# Side-chain replacements in a minibinder against inositol-1-monophosphatase

The surface of inositol-1-monophosphatase covered by the binder was built from helices and neighbouring loops, with charged and polar side chains interspersed among nonpolar patches. All structures and binding outcomes described here were estimated by computation, and none was measured.

Target sequence: MPITSETLDAIAGLMRRAAKQEILPRFRALGESDVAEKTEASDLVTIADTAAERVIKAGIAEILPEALFIGEEGVAADPDLLSKLKDADVAVVVDPIDGTFNFAHGISAFGVMAAVVVNGETVAGLIYDPMGDDFMIAEKGGGAWLKRADGSSSRMSVAAPVPLEEMLGTASVAFMPQQNRTVLLGNMAKVRYAASYRAAAVEYRAFASGGSHFFTYFKLMPWDHLPGVLIGQEAGGYIARYDGSRYLPSHLDGGLLGAPDRESWEELRAKVFTL

Starting binder sequence: SRERVRRARERVEDLLERIADQARRGRDRDRRDNFAELFDVAEYGGLSSRYLLDVQDRLDRIFERSSDPFIHVQLFRFYKLVMIFVGFGDDDDR

Backbone model:
């Protein structure tokens, strides 16, 4: 069923409230750490993530009482939850803190991510930036929008295509075997710049705003990628799995590559992301 | 203490062996408990970042062909935990 703008506004407000209540108060709450305190940092991230997920889950139950709620904490407890996503009439998929490494280390690059899935298709994607207090929001067919706290909005658009040696992008090889990492890092010398910001929320913002020409991922947890893929597509990007097939909520591997258009996508696949 | 870390390493090695055996046999009995204990020992066992990165690489190898959603979720969560610890550093001289 179509999602109303009122429903999306309610979900956005909920994400902001969860971040202000449970995420931001715990950001940089540790100060300097020693070896004994790395466990405390991990615990604080877990506490913030779990608390934010509970706030969002409760709010979704009021906004969309029929929706299946998918969060990382819930899936860890019940892995069969992911198999229900493809069959649900409506689902809301949430990552309360995307960029947990950055959060744990006091680096101001993390986000709250949510997607609405109807009959196995992503129909809305939201990424909240707690530090900037703004949203990237897309509805299928409605374009991608940066929505600011003051109510203003701007249409987002991916970068125009450029030659391979001029491309800027984001990539992480962290989940790859060592030999694949060596090949891919070597191939990335063919572009002008490639880095990882260690937060998909930030990397999708860079892509959808035209600040980077490409991204790639290997582990495709739906809460990390369903929102950003829709936002990137609605910003005009060409996004597909490494074999060229469409990315769907059920896909947990097979690579994911985004580029300004199909020709750029094909060139990156042939020359850079060759696995 | 060194004794506590040594026991934690021994426990992780035992869990990895059990996880690998379950993967070969296609059996799921106790796999939730095995991963849950692995996370607990990884988080609280005082293990070095270097060792935990090695454990991550070994899990990736065990499951490199798996399409099982449970496995993908566990490996992703383990990676996130390890990456936090790598950022804080440790003394892994032995």
């Amino acid at each position: 069923m179509p999602i109303t703008s009122e429903t999306l506004d309610a979900i956005a407000g909920l994400m902001r409230r969860a971040a202000k209540q449970e995420i931001l108060p715990r950001f940089r709450a540790l100060g300097e750490s020693d070896v004994a305190e790395k466990t405390e940092a991990s615990d604080l991230v877990t506490i913030a993530d779990t608390a934010a997920e509970r706030v969002i889950k409760a709010g979704i139950a009021e906004i969309l009482p029929e929706a299946l709620f998918i969060g990382e904490e819930g899936v860890a407890a019940d892995p069969d939850l992911l198999s229900k996503l493809k069959d649900a009439d409506v689902a809301v998929v949430v990552d309360p803190i995307d960029g947990t490494f950055n959060f744990a280390h006091g680096i101001s690059a993390f986000g709250v991510m949510a997607a609405v899935v109807v009959n196995g298709e992503t129909v809305a994607g939201l990424i909240y930036d707690p530090m900037g207090d703004d949203f990237m929001i897309a509805e299928k067919g409605g374009g991608a929008w940066l929505k600011r706290a003051d109510g203003s909005s701007s249409r987002m658009s991916v970068a125009a295509p450029v030659p391979l040696e001029e491309m800027l992008g984001t990539a992480s090889v962290a989940f790859m075997p060592q030999q694949n990492r060596t090949v891919l890092l070597g191939n990335m010398a063919k572009v002008r710049y490639a880095a990882s910001y260690r937060a998909a929320a930030v990397e999708y913002r860079a892509f959808a705003s035209g600040g980077s020409h490409f991204f790639t991922y290997f582990k495709l947890m739906p809460w990390d990628h369903l929102p950003g893929v829709l936002i990137g597509q609605e910003a005009g990007g060409y996004i597909a799995r490494y074999d060229g097939s469409r990315y769907l909520p059920s896909h947990l591997d097979g690579g994911l590559l985004g580029a300004p258009d199909r020709e750029s996508w094909e060139e990156l696949r042939a020359k850079v992301f060759t696995l | 203490s060194r004794e506590r870390v040594r026991r934690a390493r021994e426990r992780v090695e035992d869990l990895l062996e059990r996880i690998a055996d379950q993967a070969r046999r296609g059996r799921d009995r106790d796999r939730r408990d095995n991963f849950a204990e692995l996370f607990d020992v990884a988080e609280y066992g005082g293990l070095s970042s270097r060792y935990l990165l090695d454990v991550q690489d070994r899990l990736d190898r065990i499951f490199e062909r798996s399409s099982d959603p449970f496995i993908h979720v566990q490996l992703f969560r383990f990676y996130k935990l390890v990456m936090i610890f790598v950022g804080f550093g440790d003394d892994d001289d032995r």

The 94-residue binder engaged mainly through helix 4, whose nonpolar residues flanked a salt bridge from its K80 to target E72. Helix 2 added hydrogen bonds around target S42 and D43. Each round modified the best design so far, called the reference, and was compared with it.

## Round 1: R77S and M83V

Replacing R with S at position 77 and M with V at position 83 seemed to diminish predicted affinity severely. Binder R77 had rested against target A76, while M83 had grazed target F101. The variant could not be placed reliably. Shortening both side chains may have removed support for helix 4, and the starting design remained the reference.

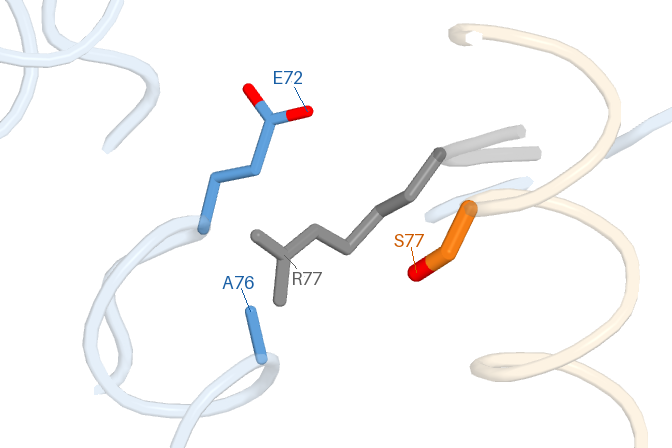
R77S near target E72 and A76, with the old side chain gray, the new one orange and target residues blue. Only one of the repeated predictions is pictured each time, with dashes for its possible hydrogen bonds; the text goes by what most predictions agree on, which may be fewer bonds.

## Round 2: D57E and P69A

Once D to E at position 57 and P to A at position 69 were made, the binder was predicted to grip about as tightly as the reference. Position 57 lost a marginal contact with target R181, and the alanine only brushed target L252, where proline had packed. Neither contact appeared essential, and the pair was not retained.

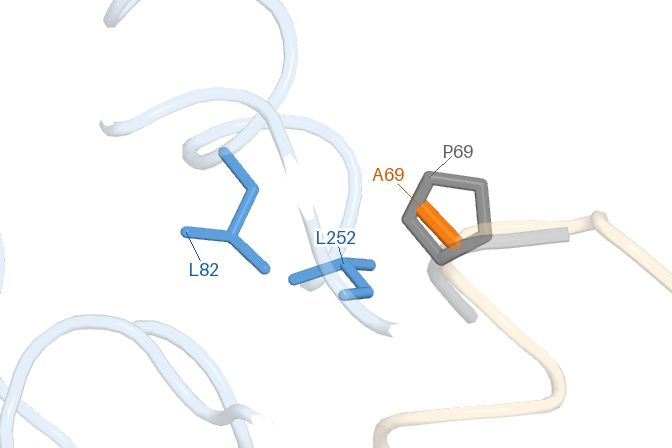
P69A beside target L82 and L252.

## Round 3: E43Q and F76W

Owing to E to Q at position 43 and F to W at position 76, the modelled interaction was reinforced. Binder E43 had held a negative charge close to target D43. Neutral glutamine plausibly relieved that repulsion while hydrogen bonding to target S42 and T46. Tryptophan met target F175 and M221 as phenylalanine had, but with a broader ring. Their contributions could not be separated, and both entered the reference.

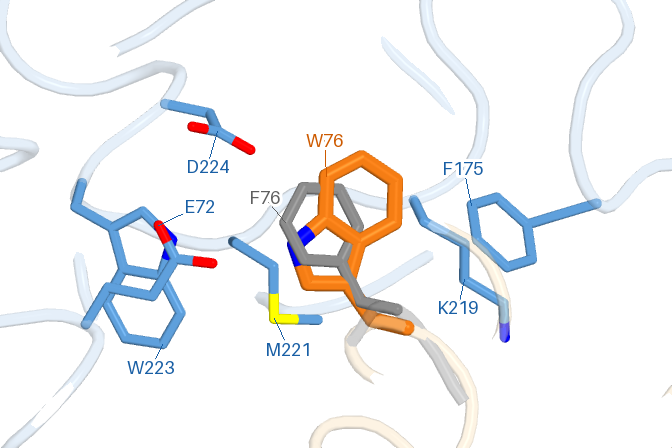
F76W among target F175, K219, M221 and W223.

## Round 4: Y44W and R77F

Our model estimated that Y to W at position 44 and R to F at position 77 diminished binding. Tryptophan kept contact with target T39 but lost the tyrosine's packing and hydrogen bond with target D43. Phenylalanine lay against target E72, A76 and W223, yet removed a positive charge from an acidic neighbourhood. These losses may have outweighed new polar contacts elsewhere, and the pair was discarded.

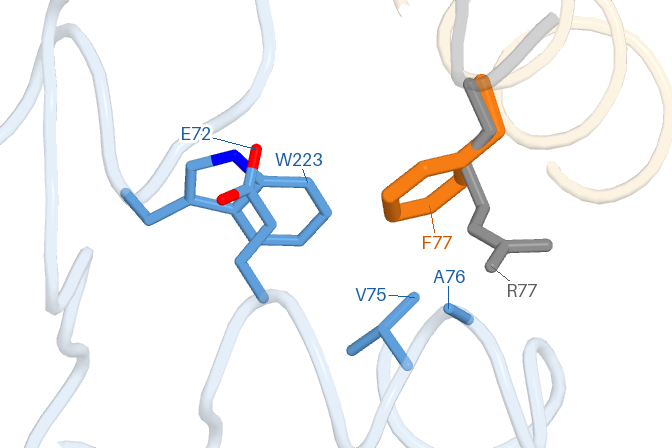
R77F near target E72, A76 and W223.

## Round 5: F70R and H72L

Were the binder to carry F to R at position 70 and H to L at position 72, its affinity was expected to hold steady. Arginine preserved contact with target P79 and added a salt bridge to target D80, while position 72 shifted from target D253 to L252. Exposed salt bridges compete with water, which might explain the lack of benefit. The reference stood.

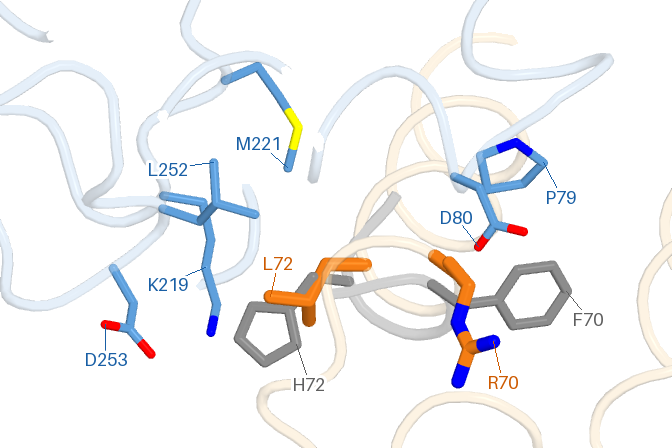
H72L and F70R with target P79, D80, L252 and D253.

## Round 6: F70Y, L75R, F85V and D90Y

It seemed that F to Y at position 70, L to R at position 75, F to V at position 85 and D to Y at position 90 left predicted affinity lower. Binder Y70 still met target P79, but R75 brought a like charge near target K219. Valine no longer reached target S42, and position 90 lost its salt bridge to target K38, although binder D91 formed one instead. Repulsion and reduced packing were both plausible causes, and none of the replacements was kept.

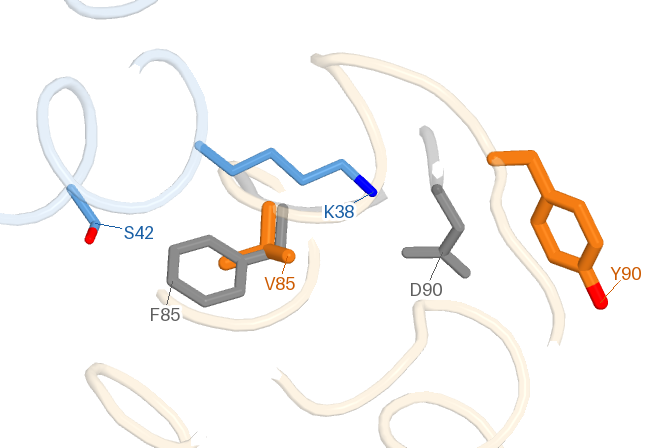
F85V and D90Y beside target K38 and S42.

## Round 7: V73W and R77W

The replacements V to W at position 73 and R to W at position 77 appeared to diminish computed affinity drastically. The original residues had lain against target V75 and A76, respectively. No dependable bound arrangement emerged, perhaps because two bulky rings a helical turn apart crowded this surface. Both were dropped.

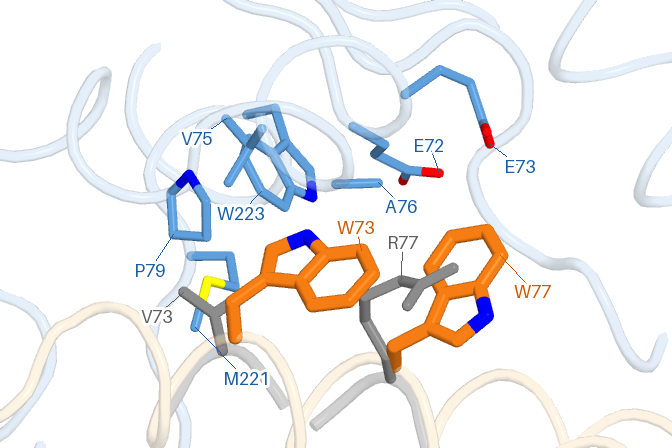
V73W and R77W near target E72, V75, A76 and W223.

## Round 8: W76L and K80R

With W to L at position 76 and K to R at position 80 in place, the binder was predicted to grip far more loosely than the reference. Its placement became uncertain, and the variant was set aside. Leucine offered less surface for target F175 and M221, and arginine, though still positive, may not have fitted where lysine paired with target E72.

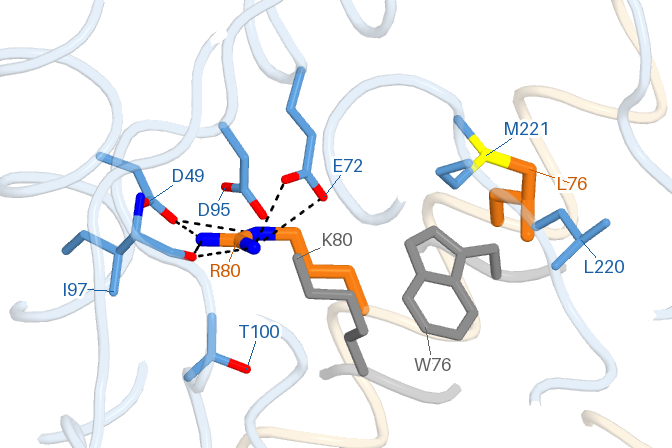
K80R and W76L near target E72, D95, T100 and M221.

## Round 9: V73I, W76Y, K80R and I84Y

Through V to I at position 73, W to Y at position 76, K to R at position 80 and I to Y at position 84, the modelled interaction was badly undermined. These residues had formed a stripe along helix 4, meeting target V75, F175, E72 and A104 among others. No convincing complex was obtained, and the reference was unchanged. Arginine at position 80 was again suspect, although it had not been tested alone.

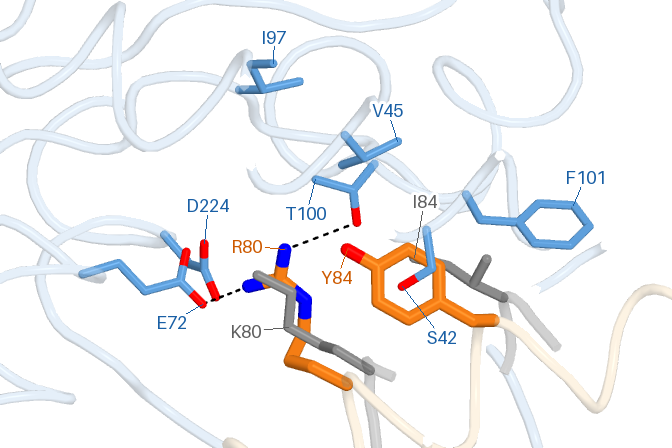
I84Y and K80R near target S42, E72, T100 and F101.

## Round 10: F70M and F88R

By our model's estimate, F to M at position 70 and F to R at position 88 weakened binding. Methionine still touched target P79. Arginine retained packing with target K38, A41 and H105 and added a hydrogen bond to the backbone of target A104. The contacts therefore did not explain the decline, and neither replacement was adopted.

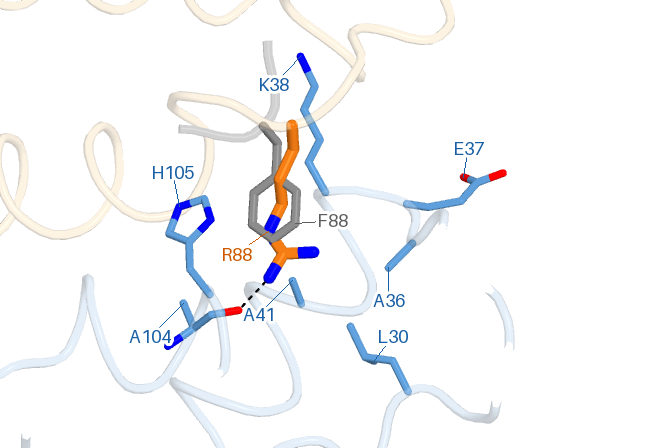
F88R among target K38, A41, A104 and H105.

## Round 11: F70Y and Q74M

If the binder carried F to Y at position 70 and Q to M at position 74, its affinity was predicted to rise. The ring's contacts extended from target P79 to V75 and A76, and methionine settled against target A76, which glutamine had only skimmed. Binder R77 also gained a salt bridge to target E72. Fuller coverage of this nonpolar patch probably helped, and both replacements were carried forward.

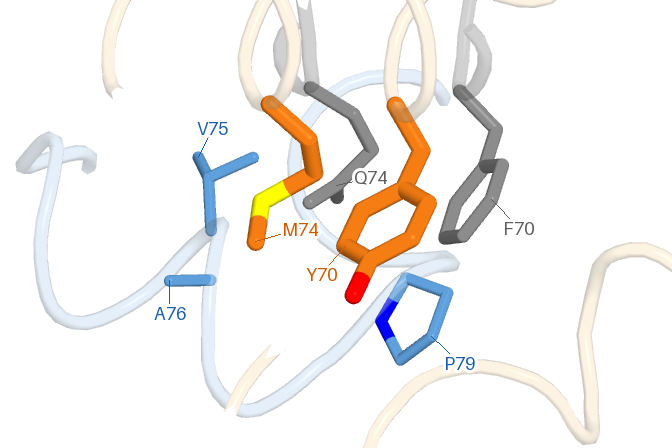
F70Y and Q74M against target V75, A76 and P79.

## Round 12: Q43N and I84V

It appeared that Q to N at position 43 and I to V at position 84 left computed affinity lower. Asparagine hydrogen bonded to target S42 and D43 but lost the bonds to target T46 and the S42 backbone. Valine kept the contacts with target A104 and H105, though presumably burying less surface. Side-chain reach may have mattered at either position, and the longer residues stayed.

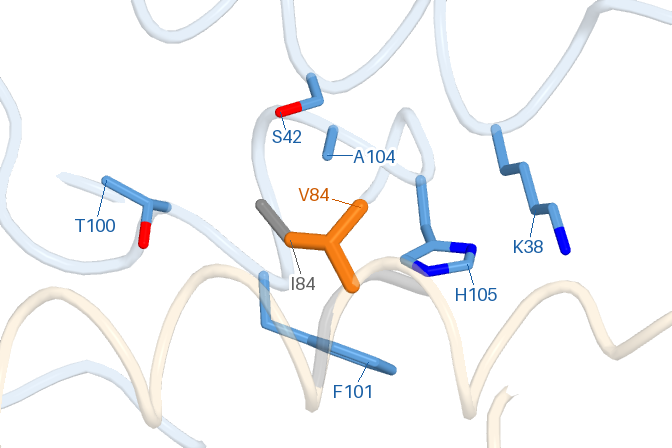
I84V near target T100, A104 and H105.

## Round 13: Y44W, Y79G, I84M and F85Y

Together, Y to W at position 44, Y to G at position 79, I to M at position 84 and F to Y at position 85 seemed to reduce predicted affinity. Position 44 lost its hold on target T39 and D43, and glycine gave up most of the packing against target A174 and F175. Methionine reached target T100 and F101 but lost the backbone hydrogen bond to target H105, while position 85 parted from target S42. No single loss could be blamed, and the set was rejected.

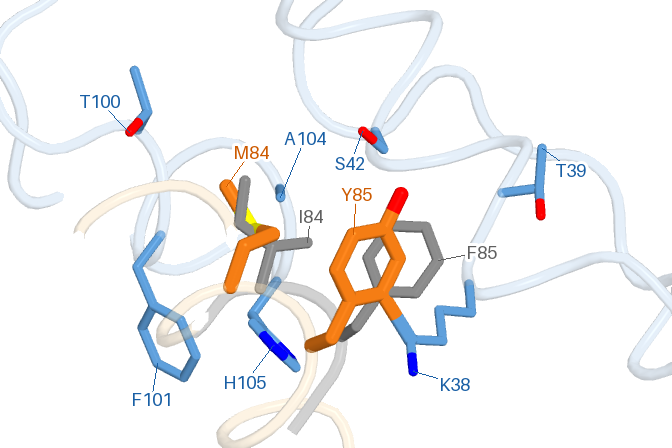
I84M and F85Y among target K38, S42, F101 and H105.

## Round 14: S49D and F88A

After S to D at position 49 and F to A at position 88, the binder was expected to grip more loosely than the reference. Position 49 remained at the fringe of target K38. Alanine lost all the ring's contacts with target E37, K38, A41 and H105, and the salt bridge from binder D90 to target K38 disappeared too. Removal of the ring was the likelier cause, and the reference was kept.

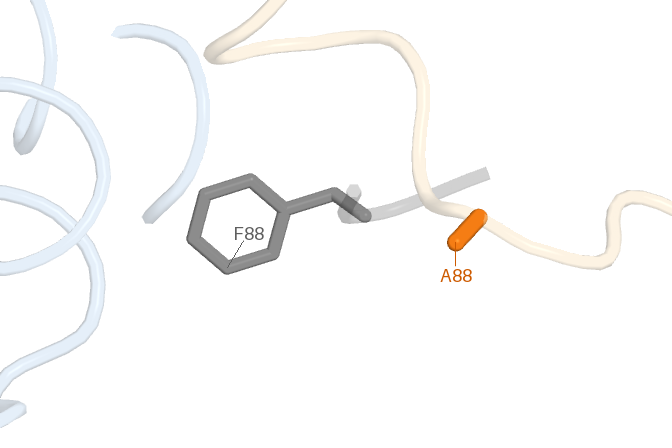
F88A, with the old binder laid onto the new pose and no target residue near enough to draw.

## Round 15: R32K, A36R, F39H and M83E

As a result of R to K at position 32, A to R at position 36, F to H at position 39 and M to E at position 83, the predicted interaction was strengthened. Glutamate formed a salt bridge with target R198, which methionine had scarcely reached. Lysine kept contact with target P79 but lost that with A77. Binder R36 only grazed target A76 and A77, and position 39 still made no lasting contact. The new charge pair offered the simplest explanation, though it was not isolated, and all four replacements joined the reference.

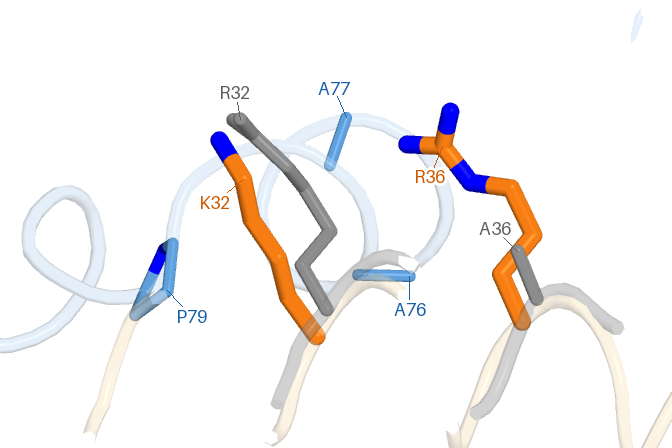
R32K and A36R beside target A76, A77 and P79.

## Round 16: F35L and I71V

Our model estimated that F to L at position 35 and I to V at position 71 did not change binding. Neither position consistently touched the target before or after, and both remained hydrophobic. The pair was not taken up.

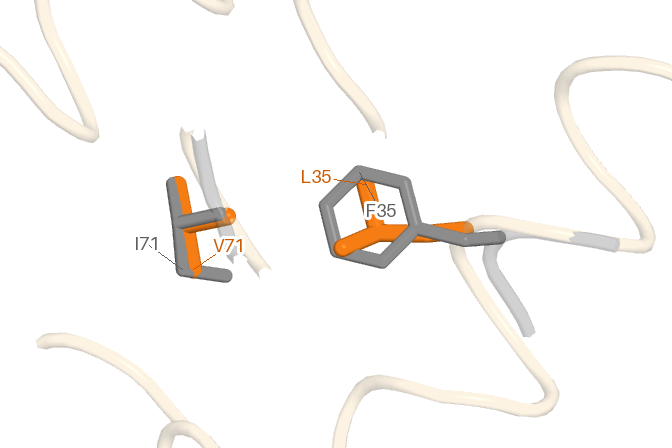
F35L and I71V, with no target residue close enough to show.

## The final design and the preferences of the target

The best design was that of round 15, which included the replacements from rounds 3 and 11 and was predicted to bind far better than the start.

Final binder sequence: SRERVRRARERVEDLLERIADQARRGRDRDRKDNFRELHDVAQYGGLSSRYLLDVQDRLDRIFERSSDPYIHVMLWRFYKLVEIFVGFGDDDDR

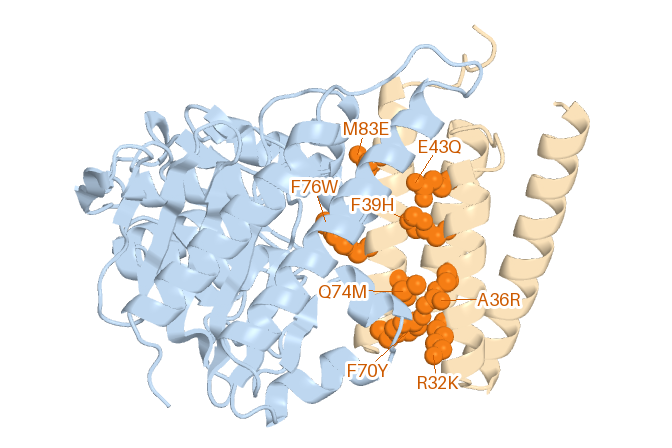
The final complex, with the target pale blue, the binder pale orange and side chains that differ from the start as orange spheres.

The predictions favored an interface carried by helix 4. Its aromatic residues covered separate patches: Y70 on target A76 and P79, W76 and Y79 around target F175, and F85 and F88 around target K38. Between them, binder V73, M74 and I84 supplied aliphatic packing. Charges were complementary, with binder R77 and K80 facing target E72, binder E83 facing target R198, and binder D90 facing target K38. On helix 2, the neutral hydrogen-bonding residues Q43 and Y44 suited the surface around target S42, D43 and T46.

The predictions disfavored designs that placed like charges near target D43 or K219, removed the ring at binder position 76, 79, 85 or 88, put tryptophan at position 44 or 73, or replaced binder R77, K80 or I84. Because every round combined replacements, these preferences remained inferences about the individual positions.